A binder at this site on TonB faced a problem of mixed chemistry: it had to cover a short nonpolar stretch of loop surrounded by charged groups, which give up their water only at a cost. The TonB came from an endosymbiont of Tevnia jerichonana, and the binder was a helical miniprotein of 93 residues. Every structure and outcome here was computed, and none was confirmed by experiment.

Target sequence: MPLVRIPPRYPRRALLRRSEGHVVVQFTIDPDGGVSDPKVVEAEPKGFFEQAALRAIRGWKFQPQLENGVAVARSATQTIRFSLKK

Starting binder: QERLSEAEFRQLDRRLAAAARSLPDEDLEDVEELRRFLRRAPARQALSALAAFFYNVFGDPESEREFERFVGGVDDPEIRRRLRRHYERQARQ

The predicted pose of the binder on its target:
């Protein structure tokens, strides 16, 4: 679970078309809890939400992982959903 | 890792709360998460999260205006410089 979730900016083109969807992002949680090397591994629909998801997740923060008292990097996957409000 | 001083935290927290008044209700929980994080996080992570929040939550062109309004009221020039650096990094990725 992230400690800080930065909500993505809803892309203007998706707003105009009333498109909703999700993006699955694979990334590294750095030893300091920040996010590096985010990659899109799935997007539905393609072509609308990928950059917004990547841009937002770079600001996310997670609990650091300790192994033998040392903070380490670890791999993670997160789904970012885009829905229109009522 | 160095944390924000109590005075630095309070200033940034007050300014974040003020900027967030214009945000819709659905963003309020994310703002409260960020405010809790600012209190306890290392300074670098706190400043990074703040910059990312402004870049992503306010839309174009408002995000830059709201960010600069937020940063311009921060007393410590080193904190202002670090915030701008994090914000620029957000914009270029």
């Amino acid at each position: 679970m992230p400690l800080v979730r930065i909500p993505p900016r809803y892309p203007r083109r998706a707003l105009l078309r009333r498109s909703e969807g999700h993006v699955v992002v694979q990334f590294t949680i750095d030893p300091d809890g920040g996010v590096s090397d985010p990659k899109v591994v799935e997007a539905e629909p393609k072509g609308f939400f990928e950059q917004a998801a990547l841009r937002a997740i770079r600001g996310w923060k997670f609990q650091p992982q300790l192994e033998n008292g040392v903070a380490v990097a670890r791999s993670a996957t997160q789904t970012i959903r885009f829905s229109l409000k009522k | 890792q160095e944390r924000l001083s109590e005075a630095e935290f309070r200033q940034l927290d007050r300014r974040l709360a003020a900027a967030a008044r214009s945000l819709p209700d659905e963003d309020l929980e994310d703002v409260e998460e960020l405010r809790r994080f600012l209190r306890r996080a290392p300074a670098r992570q706190a400043l990074s999260a703040l910059a990312a929040f402004f870049y992503n939550v306010f839309g174009d062109p408002e995000s830059e205006r709201e960010f600069e309004r937020f940063v311009g009221g921060v007393d410590d020039p080193e904190i202002r410089r670090r915030l701008r650096r994090h914000y620029e990094r957000q914009a270029r990725q």

At the start, the binder's helix 2 lay along target L3 to P7, while helix 3 covered target I6 and K61 and reached target D32. Each trial was compared with the reference, the best design so far, which was initially the starting binder.

In trial 1, binding with E26->Q was predicted to hold. The helix 2 glutamate had rested against target K85, which the glutamine only grazed, while binder E33 gained contact with target L3 and V4. The contact with the lysine seemed to matter little, and the reference stayed.

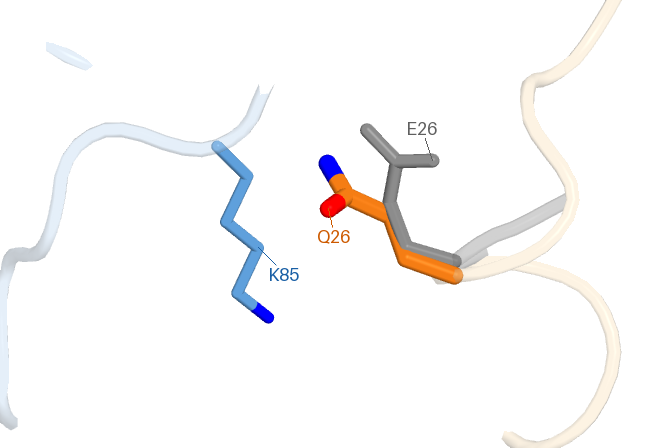
E26->Q beside target K85, with the old side chain gray, the new one orange and the target residue blue. Only one of the repeated predictions is pictured each time, with dashes for its possible hydrogen bonds; the discussion ignores those that don't recur across predictions.

In trial 2, with R44->F, S48->R and N56->Q, predicted binding suffered badly. These helix 3 positions had supplied, respectively, a salt bridge to target D32, a hydrogen bond to target K61, and packing against target I6 and A56. The variant could not be placed reliably on TonB. Removing a charge pair and putting arginine near a lysine were both plausible costs, but no single swap could be blamed.

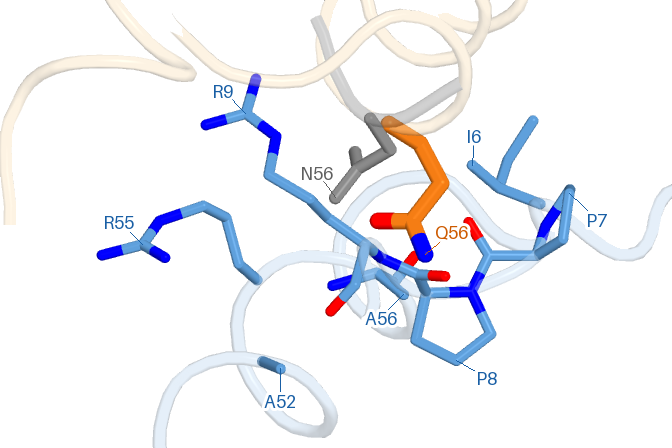
N56->Q, overlaid on the earlier design's pose, among target I6, P7, P8, R9, A52, R55 and A56.

Trial 3, A49->V, was a large predicted regression from the reference. The helix 3 alanine had sat against target K61, and with valine no trustworthy complex emerged. Valine branches at its first side-chain carbon, so it may have crowded a close approach or made the helix less favorable.

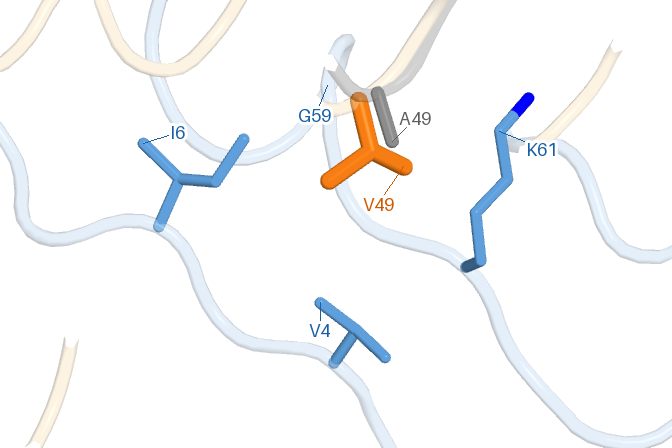
A49->V with target V4, I6, G59 and K61.

In trial 4, binding with A52->I was predicted to worsen sharply. This alanine, a turn further along helix 3, had touched target I6, and the variant had no dependable placement. A bigger nonpolar group helps only if there is space for it, and here there may have been none.

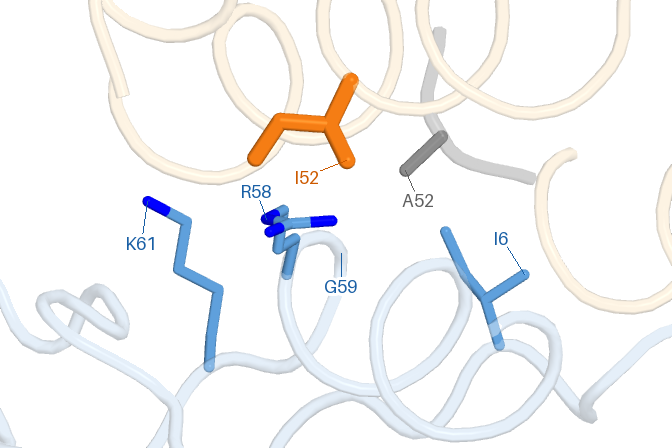
A52->I with target I6, R58, G59 and K61.

As for A52->L in trial 5, modelled binding suffered heavily. The alanine's fit against target I6 again gave way to an uncertain arrangement. Leucine suits helices better than its isomer isoleucine, so their shared bulk was a likelier cause than branching.

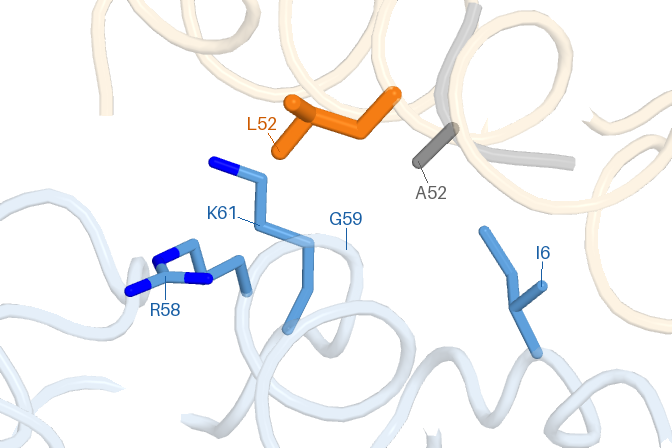
A52->L with target I6, R58, G59 and K61.

Trial 6, F53->I, fell far below the reference in the prediction. The helix 3 phenylalanine had also leaned on target I6, and without it the binding geometry was unresolved. Isoleucine kept the position nonpolar, which suggested that the ring's reach or flat shape mattered.

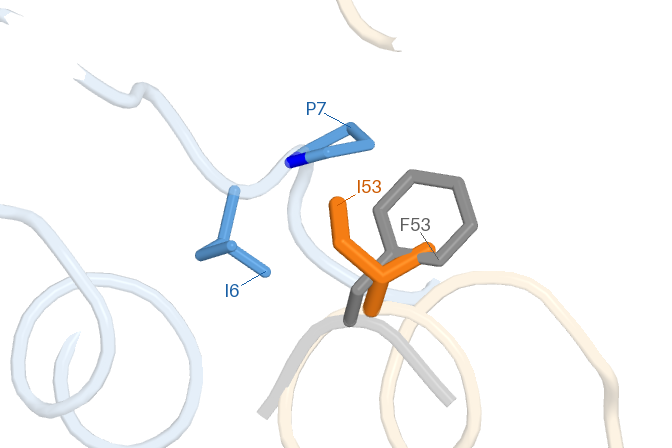
F53->I near target I6 and P7.

In trial 7, binding with A52->G was computed to worsen greatly. Glycine removed the methyl group that had met target I6, and no convincing complex remained. It may also have loosened the helix. Taken with the larger replacements, this pointed to a space suited to alanine.

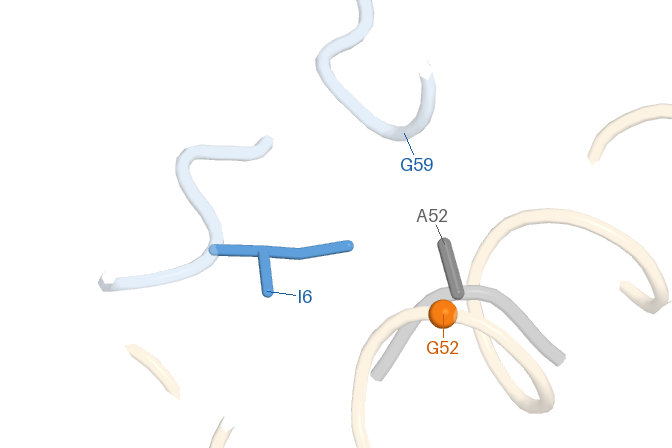
A52->G near target I6 and G59.

With Q45->E in trial 8, predicted binding suffered. The helix 3 glutamine had hydrogen-bonded to the backbone of target D32 and lain against that residue and target K61. Glutamate made a salt bridge with the lysine, but could not donate the hydrogen bond and brought negative charge close to the aspartate. Those costs apparently outweighed the new attraction.

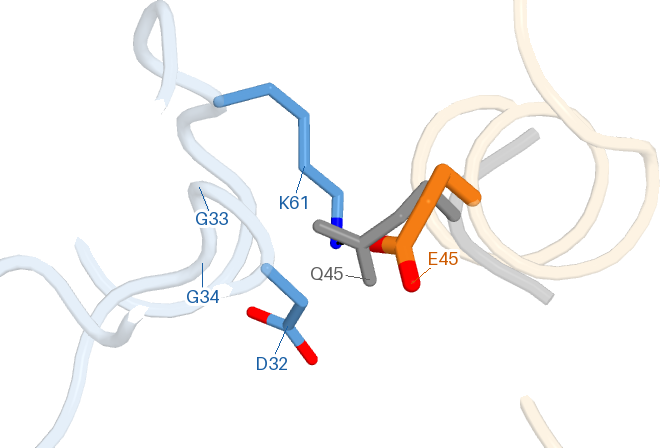
Q45->E with target D32, G33, G34 and K61.

Trial 9, E33->Q, was a predicted improvement on the reference. The helix 2 glutamate had held target R5 through a salt bridge and a backbone hydrogen bond. Glutamine bonded to the backbone of target P2, L3 and R5 and nestled against target L3 and V4. Meanwhile, binder D30 took over the salt bridge, and binder L34 met target V4. An amide both donates and accepts hydrogen bonds, which probably suited the loop's exposed backbone. This design became the reference.

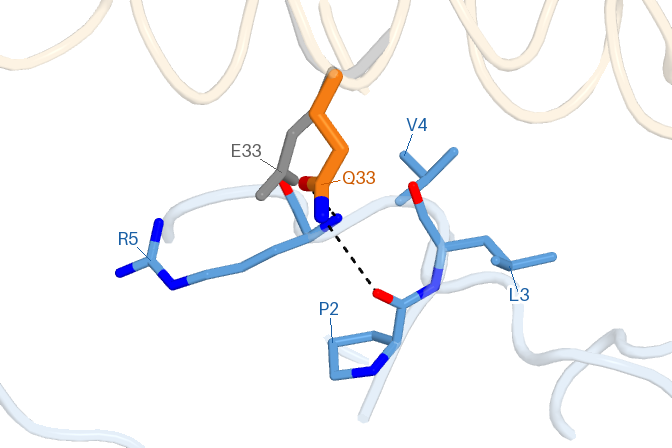
E33->Q along target P2, L3, V4 and R5.

In trial 10, binding with L34->P, F53->W and Q90->L was predicted to worsen severely. Binder L34 had contacted target V4, binder F53 had contacted target I6, and binder Q90 in helix 5 had skimmed target R55, R58 and G59. The variant's position was too uncertain to read. Proline could have disrupted helix 2 and tryptophan could have crowded the interface, but the effects were inseparable.

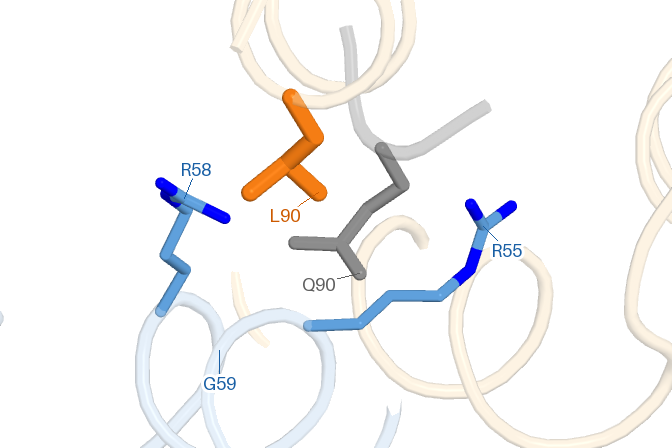
Q90->L near target R55, R58 and G59.

As for E26->K, S48->D and Y55->V in trial 11, predicted binding improved. Binder position 26, by then without a lasting contact, brushed target K86. On helix 3, aspartate replaced serine's hydrogen bond to target K61 with a salt bridge and close packing. Valine gave up tyrosine's backbone hydrogen bond with target R9 and its packing against target R9 and R55, keeping only a faint touch on the latter.

Elsewhere, binder Q45 settled against target D32, and binder N56 gained contact with target R55 and a hydrogen bond to the backbone of target A56. Binder L34 left target V4, while binder Q45 and S63 lost hydrogen bonds to target K61 and R9, respectively. The new charge pair was an appealing explanation, but no variant isolated it. All three swaps joined E33->Q in the new reference.

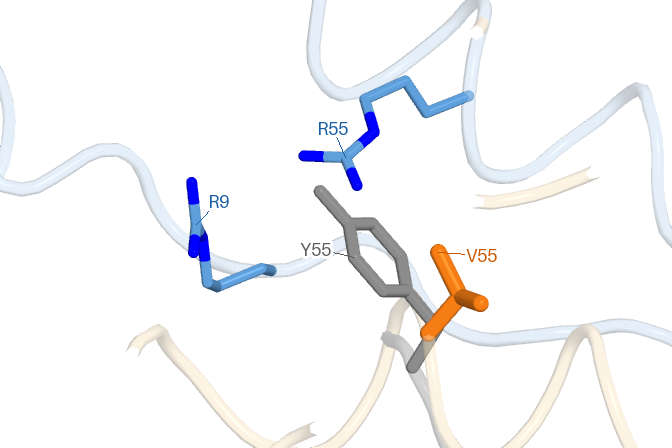
Y55->V with target R9 and R55.

Trial 12, Q45->T, was a computed step back from the reference. Glutamine had pressed against target D32 and hydrogen-bonded to both its backbone and its side chain. Threonine scarcely reached target D32 or K61. Although polar, it was probably too short to do the same job.

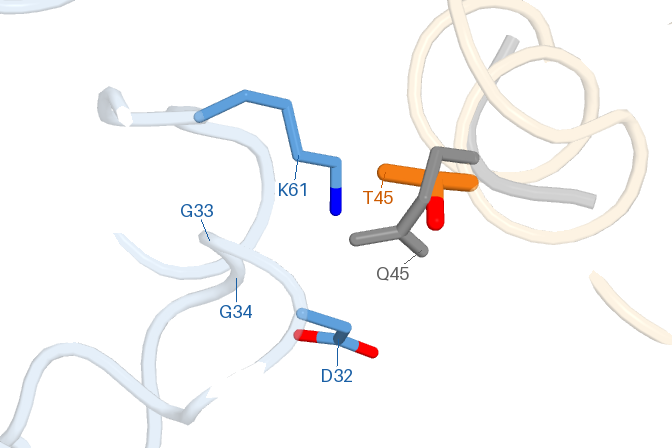
Q45->T with target D32, G33, G34 and K61.

In trial 13, binding with D30->H, Q45->T and G59->P was predicted to worsen. Histidine kept contact with target P7 but traded the salt bridge to target R5 for packing and a backbone hydrogen bond. Threonine again lost the bonds to target D32, and the loop proline, like glycine, only brushed target R9. Binder Q33 also lost its bond to target P2, and binder A52 its contact with target I6. Since Q45->T had been a setback alone, the other swaps could not be judged.

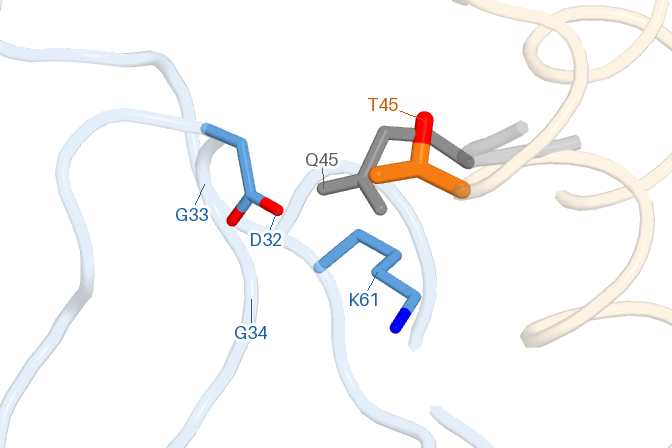
Q45->T beside target D32, G33, G34 and K61.

With D30->Q, Q45->R and A49->E in trial 14, modelled binding suffered greatly. The original residues had, in order, paired with target R5, hydrogen-bonded to target D32, and fitted against target V4 and K61. No reliable arrangement replaced them. Crowding at binder position 49 would agree with the valine result, though the other swaps could also have contributed.

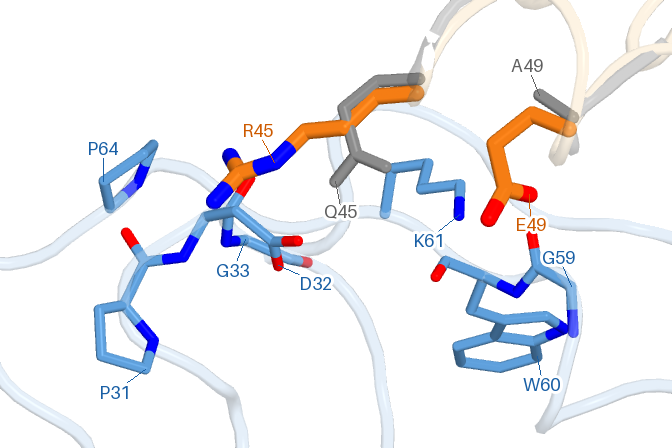
A49->E and Q45->R, overlaid on the earlier design's pose, among target P31, D32, G33, G59, W60, K61 and P64.

Trial 15, F58->Q, was a predicted regression from the reference. Both side chains at this binder loop position made only glancing contact with target R9. Further away, binder Q33 lost its hydrogen bond to the backbone of target P2. The local contacts did not explain the result.

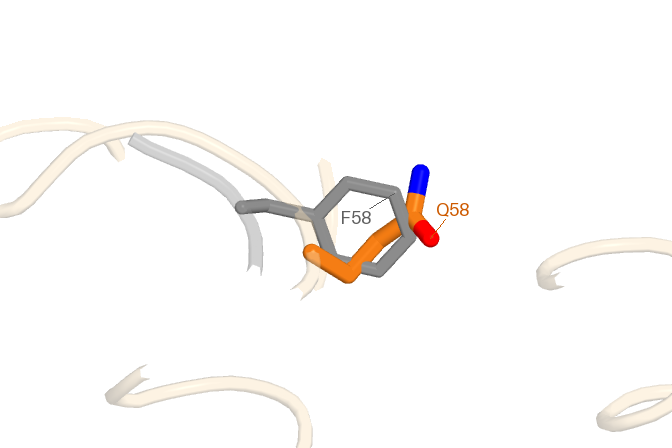
F58->Q, with no target residue near enough to be drawn.

In trial 16, binding with A52->G, F53->W and V55->A was predicted to worsen steeply. Binder A52 had fitted against target I6 and G59, and binder F53 against the same isoleucine, which their replacements hardly reached. Binder position 55 lost its light touch on target R55, and binder N56 its bond to the backbone of target A56. The larger ring evidently did not make up for the missing methyl, whose removal had already been very costly alone in the starting design.

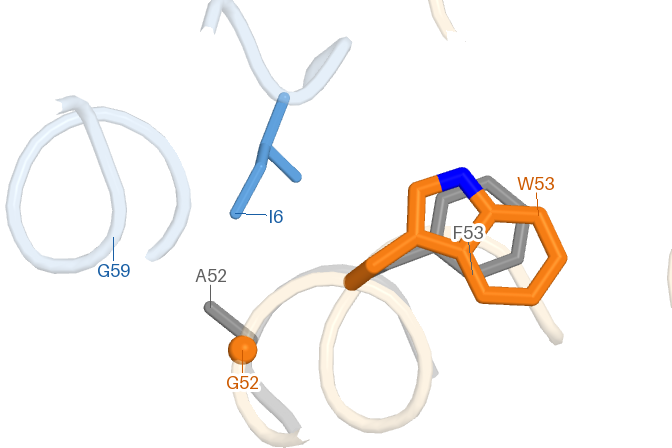
A52->G and F53->W with target I6 and G59.

As for A41->F in trial 17, computed binding suffered. The loop alanine had no persistent partner, whereas phenylalanine lay against target L3. However, binder Q33 lost its own contact with that leucine and its bonds to the backbone of target P2 and R5. The ring may have displaced interactions worth more than it added.

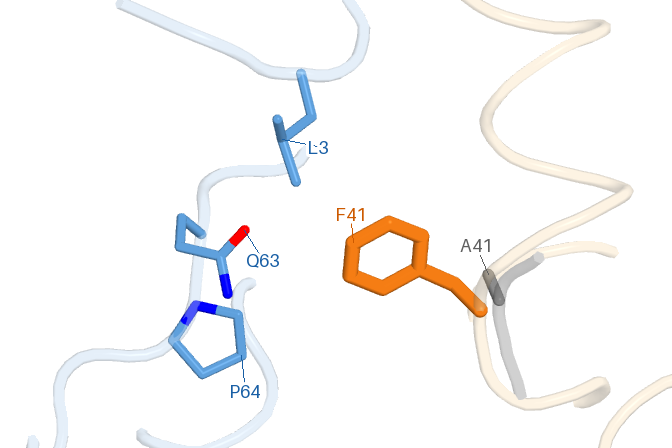
A41->F with target L3, Q63 and P64.

The best design overall came from trial 11 and carried E26->K, E33->Q, S48->D and Y55->V. It was predicted to bind far better than the start, with a confidently modelled interface.

Final binder: QERLSEAEFRQLDRRLAAAARSLPDKDLEDVEQLRRFLRRAPARQALDALAAFFVNVFGDPESEREFERFVGGVDDPEIRRRLRRHYERQARQ

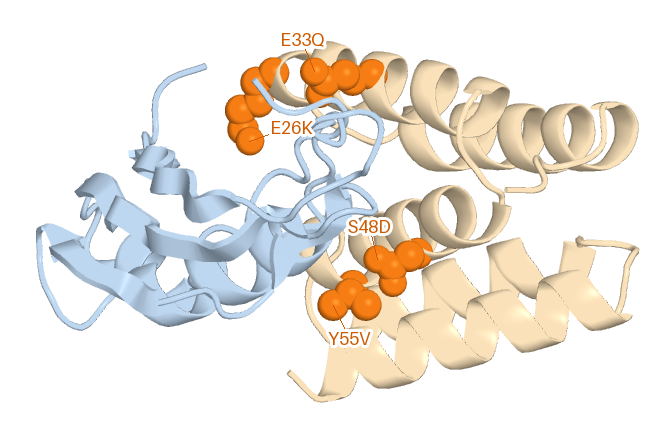
The final complex, with the target pale blue, the binder pale orange and side chains that differ from the start as orange spheres.

The predictions favored a closely fitted nonpolar center, with alanine at binder positions 49 and 52 and phenylalanine at 53, facing target V4, I6 and K61. Around it, they favored glutamine at binder positions 33 and 45, apparently for amides long enough to hydrogen-bond to the target's loop backbone. Binder N56 likewise bonded to backbone, at target R55 and A56. Binder D30, R44, D48 and D60 paired with target R5, D32, K61 and R9, respectively, while binder F37 and V57 added packing and binder Q93 met target R58. Neither the asparagine nor any of these supporting residues was tested alone.

The predictions disfavored enlarging the central alanines, trimming binder A52 to glycine, replacing binder F53 or F58, putting a short or acidic side chain at binder position 45, and adding a ring at binder position 41. On this evidence, TonB was best matched by a snug center, amides facing exposed backbone, and complementary charges at the rim.